Mutants of a nanobody designed against a DUF7683 domain-containing protein

The target is a DUF7683 domain-containing protein from Bacteroidota.

Target sequence: METEVQRLISWFDKETDSLISEYNIEVLISLDELKTIFDPYPDDPLMYMVYDISPEIGVSLNKYFPFSFDFEKYSYQLDCFTAGT

Starting nanobody, numbered sequentially along the chain: QVQLQESGGGLVQAGGSLRLSCAASGSISNIILMGWYRQAPGKEREFVAGIDFLGTLAYADSVKGRFTISRDNAKNTVYLQMNSLKPEDTAVYYCAVLEGVLTPSGRYRPSNEYYWGQGTQVTVSS

A model of the two together, with the target as the first chain:
């Protein structure tokens, strides 16, 4: 079942800046838990904007679900997409 | 693009109530979030209340329990009921809309910036 809001990890090759892949985490971690980890921008209370994932944030996310980060090769961010009408 | 029309501001004594309205019109393909921000003189604009397309509500801590946001989906209109007003609530209140932008994948992503109304003055006298 697809959710109407899809928060996901996107990662990019640091040399080419190409999108490598994405991993939907919407059903793996709640918005309230994400707010604790990312400390969202004051003007983005529902975390619709893009947030960089640092190694420290990666460690915090791994407390909720397994994920293999390789910060030497890739840059990571939290993205948010919504389904169409 | 999107046009926002605010109304309902004014002068009220502390402890009083006001209801703000904001109607969105124009080329509206996808609205992710509608809400209210405010700016007092010499201060940064701050979030007040918001409601997203799923009905999820968000409030600034300073207004929780006193302000209520609601939406009329049929009219693309949001309302802010402001009760128990304090002099500290004095500000220009701006309606804001976050639009979703269609990507090649067929999904929507948040636009880079909010659309803003012209603002409506709320003044709470002690």
């Amino acid at each position: 079942m697809e959710t109407e809001v899809q928060r996901l990890i996107s990662w990019f090759d640091k040399e080419t800046d190409s999108l490598i892949s994405e991993y939907n985490i919407e059903v793996l971690i709640s918005l309230d838990e994400l707010k604790t980890i990312f400390d969202p921008y004051p003007d983005d209370p529902l975390m619709y904007m893009v947030y960089d994932i640092s190694p420290e944030i990666g460690v915090s996310l791994n407390k909720y679900f397994p994920f293999s980060f390789d910060f030497e090769k890739y840059s990571y961010q939290l993205d948010c997409f919504t389904a169409g009408t | 693009q999107v046009q926002l029309q605010e109304s309902g501001g004014g002068l009220v004594q502390a402890g009083g109530s006001l209801r703000l309205s904001c109607a969105a019109s124009g080329s509206i393909s996808n609205i992710i979030l509608m809400g209210w921000y405010r700016q007092a003189p010499g201060k940064e604009r701050e979030f007040v209340a918001g409601i997203d397309f799923l009905g999820t509500l968000a409030y600034a801590d300073s207004v929780k329990g006193r302000f209520t946001i609601s939406r009329d989906n049929a009219k693309n209109t949001v309302y802010l009921q402001m009760n128990s007003l304090k002099p500290e609530d004095t500000a220009v209140y701006y309606c804001a809309v976050l639009e979703g932008v269609l990507t090649p994948s067929g999904r929507y992503r948040p636009s880079n910036e909010y659309y803003w109304g012209q603002g409506t003055q709320v003044t709470v006298s002690s």

All structures and binding outcomes described here come from computation, not experiment.

Mutant 1. The binder takes tyrosine in place of Ser29, isoleucine in place of Leu33 (both CDR1) and tyrosine in place of Phe53 (CDR2). Ser29 has no lasting contact, Leu33 grazes target Leu46, and Phe53 rests against target Glu4, Val5, Tyr48 and Thr82. The likely effect is that predicted binding gets much weaker. No reliable pose emerges, so the cause is unclear, and the starting design remains the current lead.

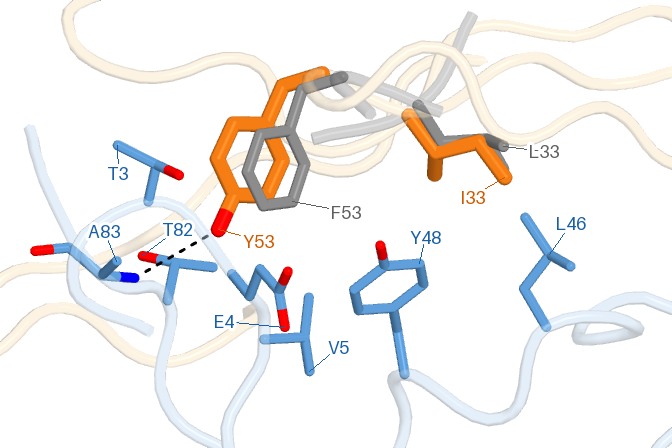
Tyrosine in place of Phe53 and isoleucine in place of Leu33 near target Val5, Leu46 and Tyr48, with old side chains gray, new ones orange and target residues blue. Each close-up shows one of several predicted models, with close polar atoms joined by dashes; the text goes by what most predictions agree on, which may be fewer bonds.

Mutant 2. Phenylalanine in place of Leu33 accompanies three CDR3 mutations: arginine in place of Gly100, leucine in place of Thr103 and leucine in place of Tyr108. Gly100 has no regular partner, Leu33 and Thr103 only brush target Leu46 and Phe81 respectively, and Tyr108 meets target Ala83 and Gly84 while hydrogen-bonding backbone to backbone with Thr82. The modelled interface is plausibly more stable, and this becomes the current lead. Phe33 covers target Pro45 and Leu46, Arg100 hydrogen-bonds to target Thr82, Leu103 meets target Phe81, and Leu108 keeps the backbone bond. The extra nonpolar contact and new hydrogen bond may share the credit.

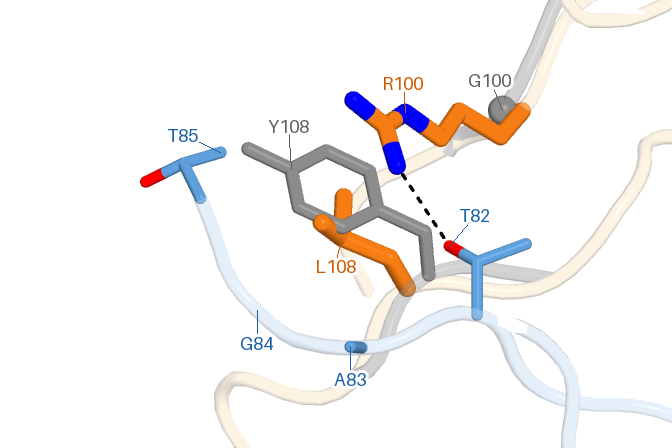
Leucine in place of Tyr108 and arginine in place of Gly100 near target Thr82, Ala83 and Gly84.

Mutant 3. CDR3 takes lysine in place of Arg100, tyrosine in place of Leu102, glycine in place of Arg107 and arginine in place of Leu108. Arg100 and Leu108 bond to target Thr82, Leu102 has no stable contact, and Arg107 touches target Phe81 and forms a salt bridge with Glu22. Following these mutations, the complex shows severely impaired predicted binding, and the lead stands. The binder cannot be placed reliably; glycine's inability to form the salt bridge may contribute.

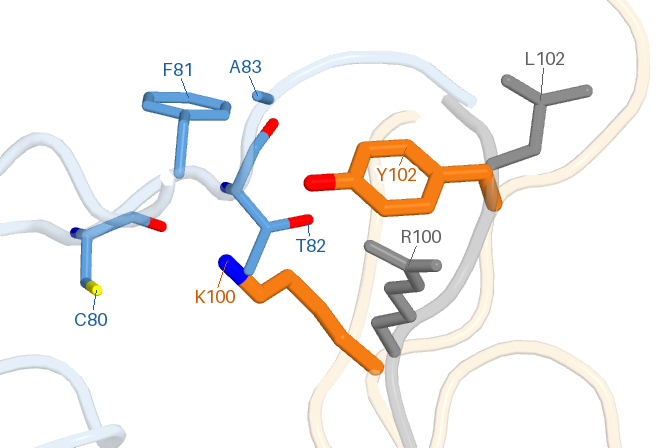
Lysine in place of Arg100 and tyrosine in place of Leu102, overlaid on the lead's pose near target Phe81 and Thr82.

Mutant 4. The mutations are leucine in place of Ala58 (CDR2), tyrosine in place of Arg100, lysine in place of Arg107 and phenylalanine in place of Leu108. Ala58 touches target Leu46, Arg107 pairs with target Glu22, and the other two bond to target Thr82. With these applied, modelled binding is presumably reduced, and none is kept. Leu58 adds contact with target Pro45 and Phe108 preserves the backbone bond, but Tyr100 finds no steady partner and Lys107 loses the salt bridge. Positive charge alone seems insufficient at 107, where arginine's longer reach may matter.

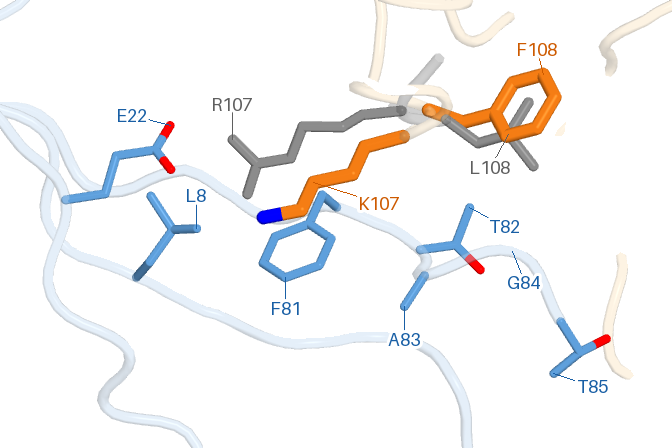
Phenylalanine in place of Leu108 and lysine in place of Arg107 near target Glu22, Phe81 and Thr82.

Mutant 5. This has phenylalanine in place of Ile32 (CDR1), proline in place of Leu54 (CDR2) and leucine in place of Asn112 (CDR3). Ile32 lies against target Tyr48, Leu54 meets target Glu4, and Asn112 skims target Met49 and Val50. The expected effect is weaker binding, so the lead is unchanged. Phe32 spreads onto target Val5 and Thr82, Leu112 meets target Met49, and Pro54 gives up target Glu4. Binder Phe53 loses target Val5 and binder Arg100 loses its bond to target Thr82, suggesting that the new ring crowds its neighbours.

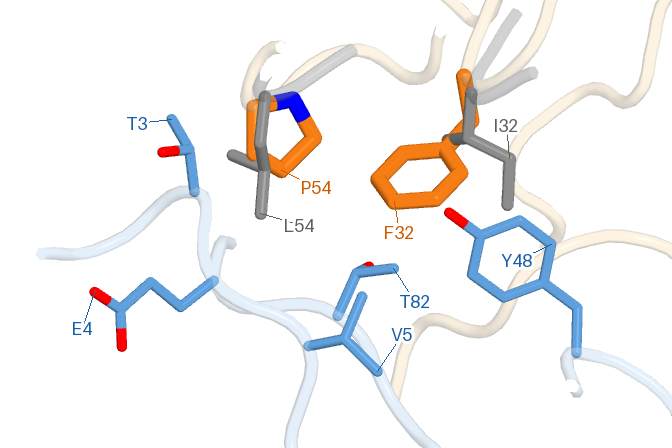
Phenylalanine in place of Ile32 and proline in place of Leu54 near target Glu4, Val5 and Tyr48.

Mutant 6. The binder takes glutamate in place of Phe33, isoleucine in place of Leu108 and glycine in place of Tyr114 (CDR3). Phe33 covers target Pro45 and Leu46, Leu108 bonds to target Thr82, and Tyr114 hydrogen-bonds to target Asp43 and Asp44 while touching Met49. The modelled interface is plausibly far less stable, and the mutant is dropped. No dependable pose results. Glutamate probably suits a nonpolar patch beside two aspartates poorly, and glycine removes the side chain that bonded to them.

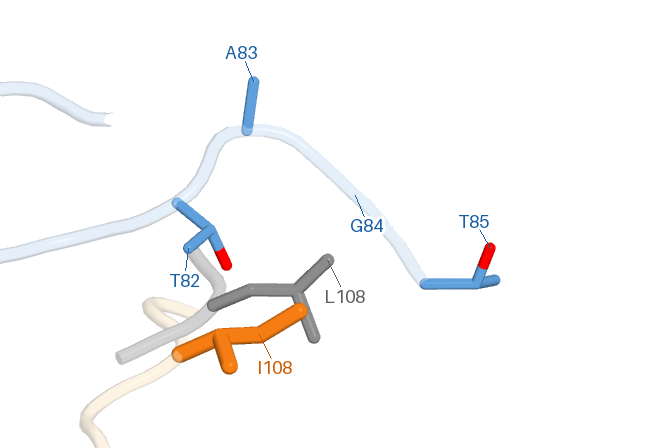
Isoleucine in place of Leu108 near target Thr82, Ala83 and Gly84.

Mutant 7. Leucine in place of Ala58 comes with threonine in place of Ser111 (CDR3). Ala58 touches target Leu46, and Ser111 grazes target Met49. The complex shows improved predicted binding and becomes the current lead. Leu58 reaches both target Pro45 and Leu46, Thr111 stays peripheral, and neighbouring binder Asn112 gains a hydrogen bond to the backbone of target Val50. Fuller nonpolar cover may help, which would place mutant 4's setback among its other mutations.

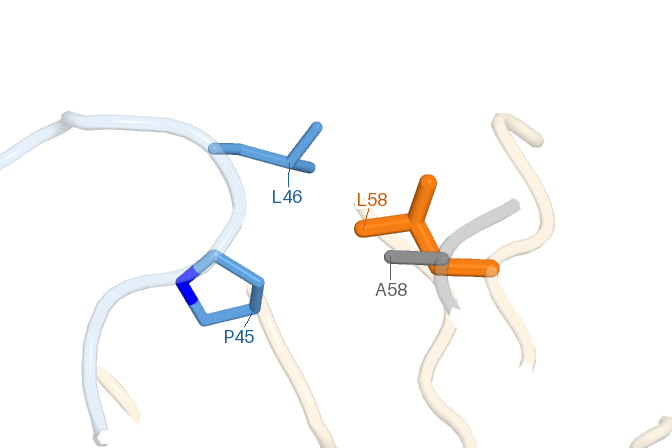
Leucine in place of Ala58 beside target Pro45 and Leu46.

Mutant 8. The mutations are leucine in place of Phe53, tyrosine in place of Arg100, isoleucine in place of Leu103 and aspartate in place of Tyr114. Phe53 meets target Val5 and Thr82, Arg100 bonds to target Thr82 and Ala83, Leu103 touches target Phe81, and Tyr114 lies along target Asp43, Asp44 and Met49. Modelled binding is presumably much reduced, and the lead stays. The pose is uncertain, but Asp114 could be repelled by the target's aspartates.

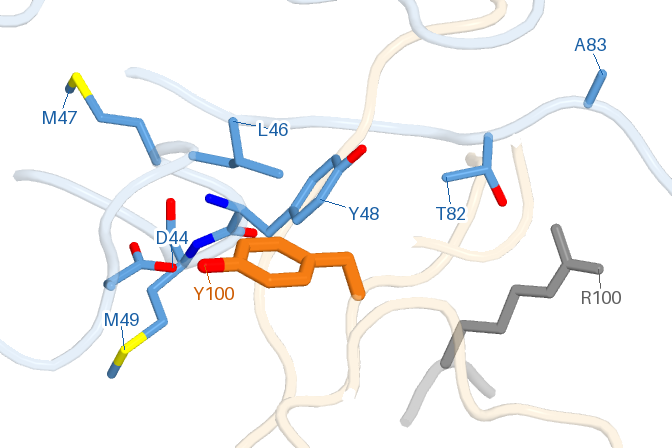
Tyrosine in place of Arg100, overlaid on the lead's pose, with target Tyr48, Thr82 and Ala83.

Mutant 9. This carries proline in place of Ile32, isoleucine in place of Leu108, arginine in place of Glu113 (CDR3) and phenylalanine in place of Tyr114. On the target, Ile32 touches Tyr48, Leu108 bonds to Thr82, Glu113 brushes Met49, and Tyr114 bonds to Asp44. Predicted binding likely gets much weaker, and nothing is carried forward. Pro32 scarcely reaches target Tyr48, Ile108 keeps its backbone bond, and Arg113 has no steady partner. Phe114 lacks the hydroxyl for bonding to target Asp44, and binder Arg45 and Arg100 lose their links to target Asp43 and Thr82. These polar losses may add up.

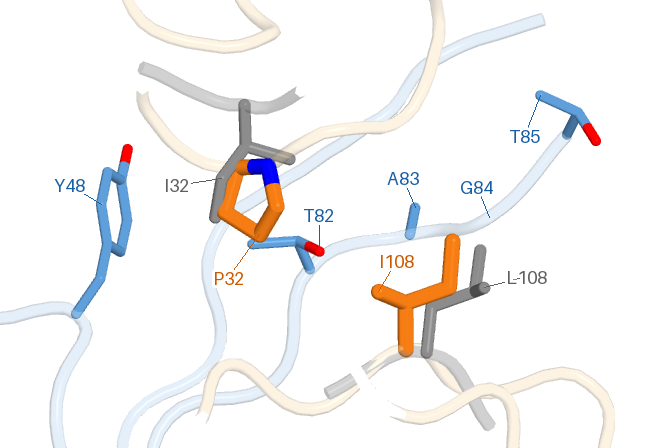
Isoleucine in place of Leu108 and proline in place of Ile32 near target Tyr48 and Thr82.

Mutant 10. Proline in place of Ile32 is paired with isoleucine in place of Glu113. The old residues touch target Tyr48 and, faintly, Met49, respectively. The modelled interface is plausibly much less stable, leaving the lead as it is. No trustworthy pose is found. Proline may distort CDR1, although both mutants carrying it also lose Glu113.

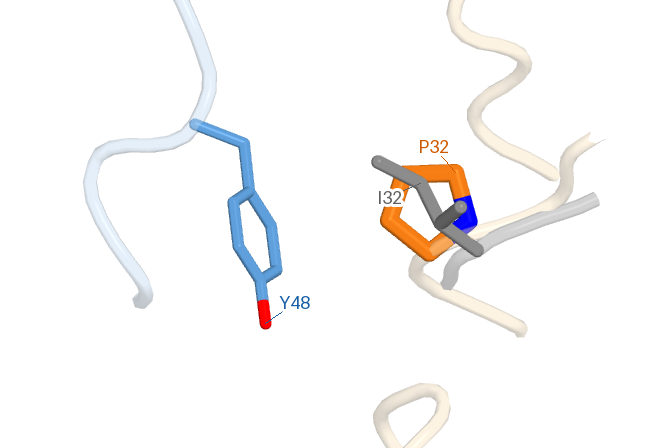
Proline in place of Ile32, overlaid on the lead's pose beside target Tyr48.

Mutant 11. CDR3 takes valine in place of Leu103, valine in place of Leu108 and isoleucine in place of Pro110. Leu103 meets target Phe81, Leu108 bonds to target Thr82, and Pro110 nestles among target Tyr48, Cys80 and Thr82. The complex shows greatly impaired predicted binding and is set aside. Its geometry is unresolved, but losing proline's rigid ring might loosen the loop where it pairs with the target strand.

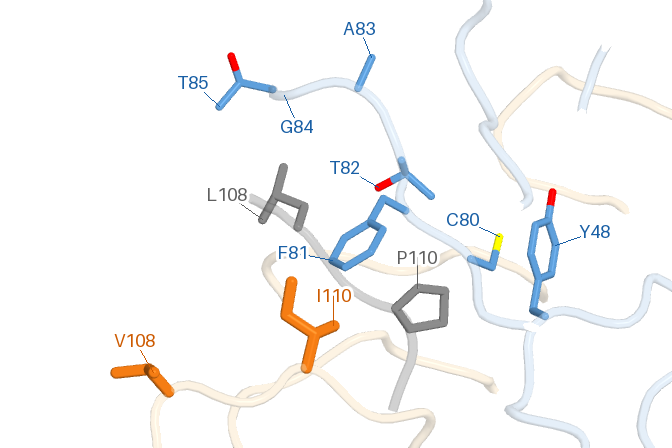
Isoleucine in place of Pro110 and valine in place of Leu108, overlaid on the lead's pose near target Tyr48, Cys80 and Thr82.

Mutant 12. The mutations are serine in place of Leu108, serine in place of Arg109 and alanine in place of Tyr114. Leu108 bonds to target Thr82, Arg109 touches target Phe81 and forms a salt bridge with Asp79, and Tyr114 bonds to target Asp44. Expected binding is sharply reduced, and the lead is retained. No convincing pose forms, perhaps because such short side chains cannot replace the salt bridge or the surface contact.

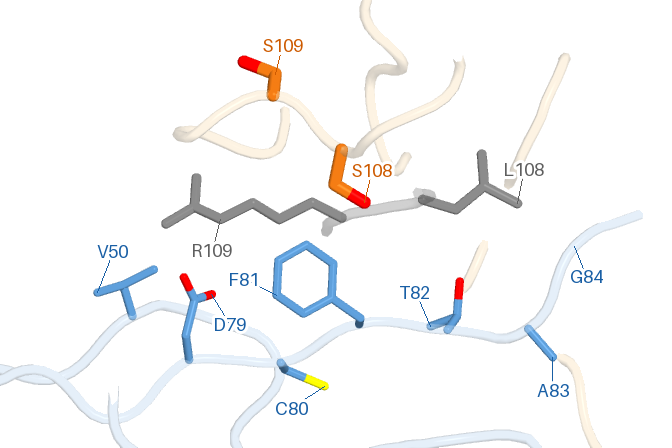
Serine in place of both Leu108 and Arg109, overlaid on the lead's pose near target Asp79, Phe81 and Thr82.

Mutant 13. This has arginine in place of Leu108 and phenylalanine in place of Asn112. Leu108 bonds to target Thr82 and touches Gly84, while Asn112 touches target Met49 and bonds to the Val50 backbone. The likely effect is far weaker predicted binding, so neither is kept. The binder's placement is unreliable. Phenylalanine cannot reproduce the amide's hydrogen bonding, though Arg108, also present in mutant 3, could equally be responsible.

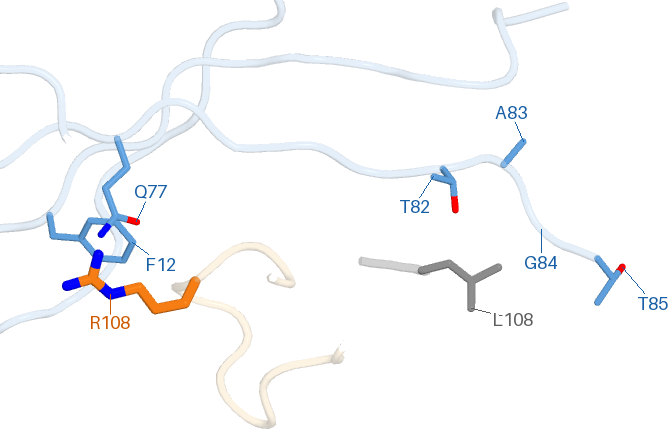
Arginine in place of Leu108, overlaid on the lead's pose near target Thr82, Ala83 and Gly84.

Mutant 14. The binder takes valine in place of Ile32, leucine in place of Glu99 (CDR3) and asparagine in place of Tyr114. Ile32 meets target Tyr48, Glu99 has no lasting contact, and Tyr114 lies along target Asp43, Asp44 and Met49. The modelled interface is plausibly more stable, and this becomes the current lead. Val32 keeps the contact with target Tyr48, Leu99 has no steady partner, and Asn114 hydrogen-bonds to both the backbone and side chain of target Asp43. A short, neutral amide may suit this acidic loop, and removing Glu99 could ease repulsion.

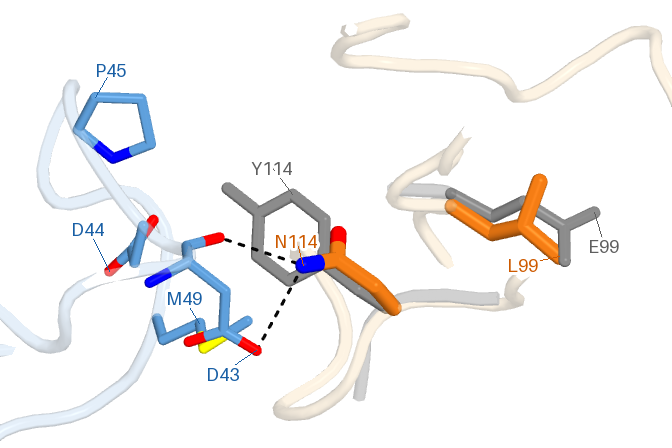
Asparagine in place of Tyr114 and leucine in place of Glu99 near target Asp43, Asp44 and Met49.

Mutant 15. The mutations are valine in place of Leu58, isoleucine in place of Leu98 (CDR3) and glutamine in place of Thr111. Leu58 covers target Pro45 and Leu46, Leu98 meets target Tyr48 and Met49, and Thr111 skims target Met49. The complex shows improved predicted binding and becomes the current lead. Val58 keeps both partners, Ile98 retains only target Met49, and Gln111 remains marginal. Binder Asp52 and Thr56 regain close contact with target Tyr48 and Leu46 respectively, so the smaller valine may let CDR2 settle closer.

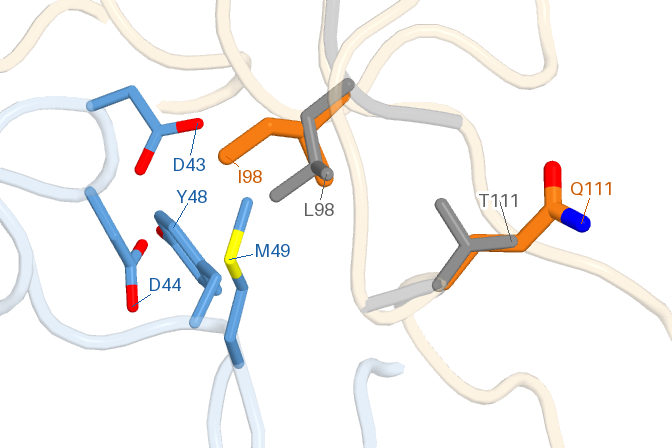
Isoleucine in place of Leu98 and glutamine in place of Thr111 near target Tyr48 and Met49.

Mutant 16. This carries leucine in place of Phe53, leucine in place of Ile98 and glutamine in place of Asn114. Phe53 spans target Val5, Tyr48 and Thr82, Ile98 meets target Met49, and Asn114 bonds to target Asp43. Modelled binding is presumably greatly reduced, and the lead holds. Leu98 adds contact with target Asp43 and Asp44, but Leu53 retains only target Thr82 and Gln114 loses the hydrogen bonds. Ring size at 53 and amide length at 114 may both matter.

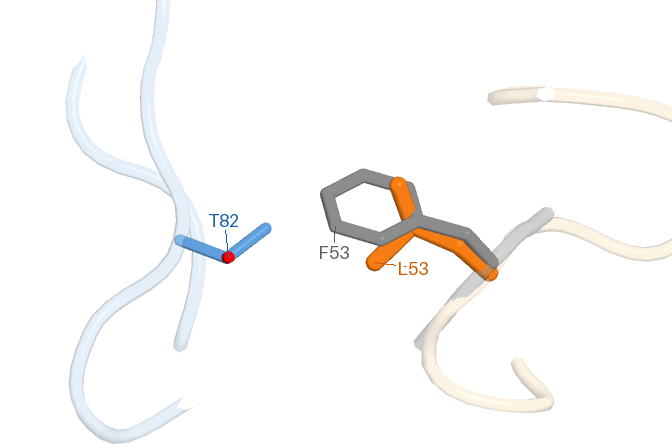
Leucine in place of Phe53 near target Thr82, with the earlier binder overlaid on the mutant's pose.

Mutant 17. Isoleucine in place of Arg100 comes with leucine in place of Glu113. Arg100 bonds to target Thr82 and the Ala83 backbone, while Glu113 grazes target Met49. Binding is expected to get much weaker, and the mutant is dropped. Ile100 hardly reaches target Thr82, Leu113 has no steady contact, and CDR2 loses contacts with target Leu46 and Tyr48. Losing arginine's long hydrogen-bonding side chain is a plausible cause, though it is not isolated.

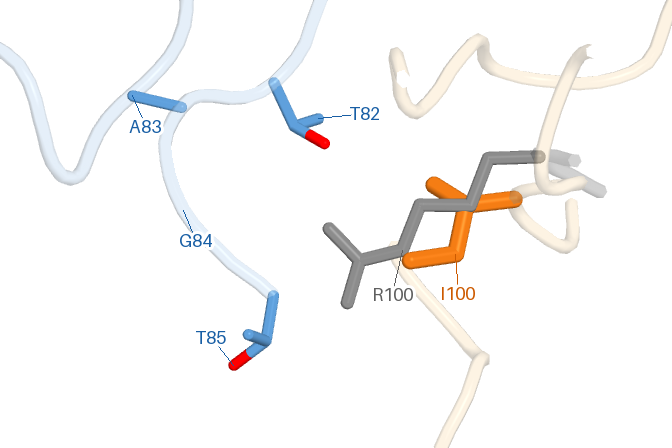
Isoleucine in place of Arg100 near target Thr82 and Ala83.

Mutant 18. Four starting residues return: alanine in place of Val58, leucine in place of Ile98, serine in place of Gln111 and tyrosine in place of Asn114. On the target, Val58 covers Pro45 and Leu46, Ile98 meets Met49, Gln111 brushes it, and Asn114 bonds to Asp43. The modelled interface is plausibly far less stable, and the lead is unchanged. Ala58 and Ser111 keep the same partners, Leu98 shifts to target Tyr48, and Tyr114 touches target Met49 but bonds only to the backbone of Asp43. These modest differences do not fully explain so large a loss.

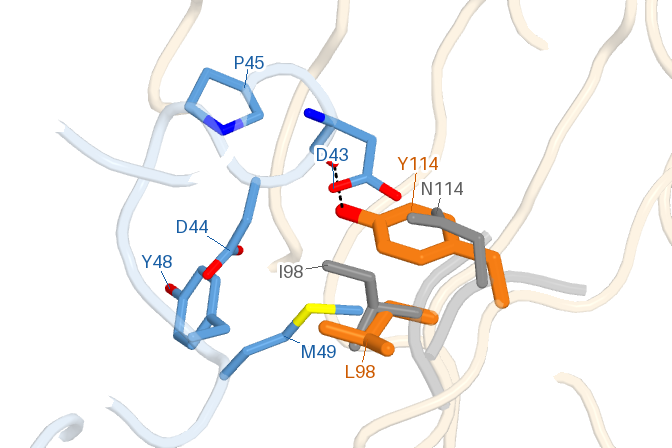
Tyrosine in place of Asn114 and leucine in place of Ile98 near target Asp43, Tyr48 and Met49.

The best design overall is mutant 15, which builds on mutants 2, 7 and 14. It has a confidently modelled interface and is predicted to bind far better than the starting nanobody.

Final sequence: QVQLQESGGGLVQAGGSLRLSCAASGSISNIVFMGWYRQAPGKEREFVAGIDFLGTLVYADSVKGRFTISRDNAKNTVYLQMNSLKPEDTAVYYCAVILRVLLPSGRLRPQNENYWGQGTQVTVSS

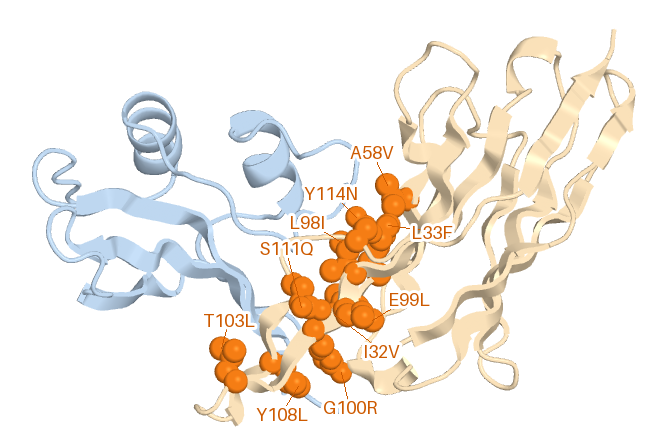
The whole final complex, with the target pale blue, the binder pale orange and side chains that differ from the start as orange spheres.

The predictions favor a binder that grips both the target's Asp43–Val50 loop and its Asp79–Thr82 strand, although grouped mutations leave individual contributions uncertain. Target Pro45, Leu46, Tyr48 and Met49 call for fitted nonpolar side chains, supplied by binder Val32, Phe33, Phe47, Phe53, Val58, Ile98 and Pro110. Around them, neutral hydrogen-bond donors are favored: binder Tyr37 and Asn114 for target Asp43, and binder Asn112 for the target Val50 backbone. Binder Asp52 adds a hydrogen bond to target Tyr48.

Along the strand, the predictions favor arginine at binder positions 100, 107 and 109, reaching target Thr82, Glu22 and Asp79 respectively, with binder Leu108 pairing its backbone with target Thr82. They disfavor designs that replace those arginines or binder Phe53, Pro110 or Glu113, put proline or a bulky ring at binder position 32, or bring acidic side chains near the target's aspartates.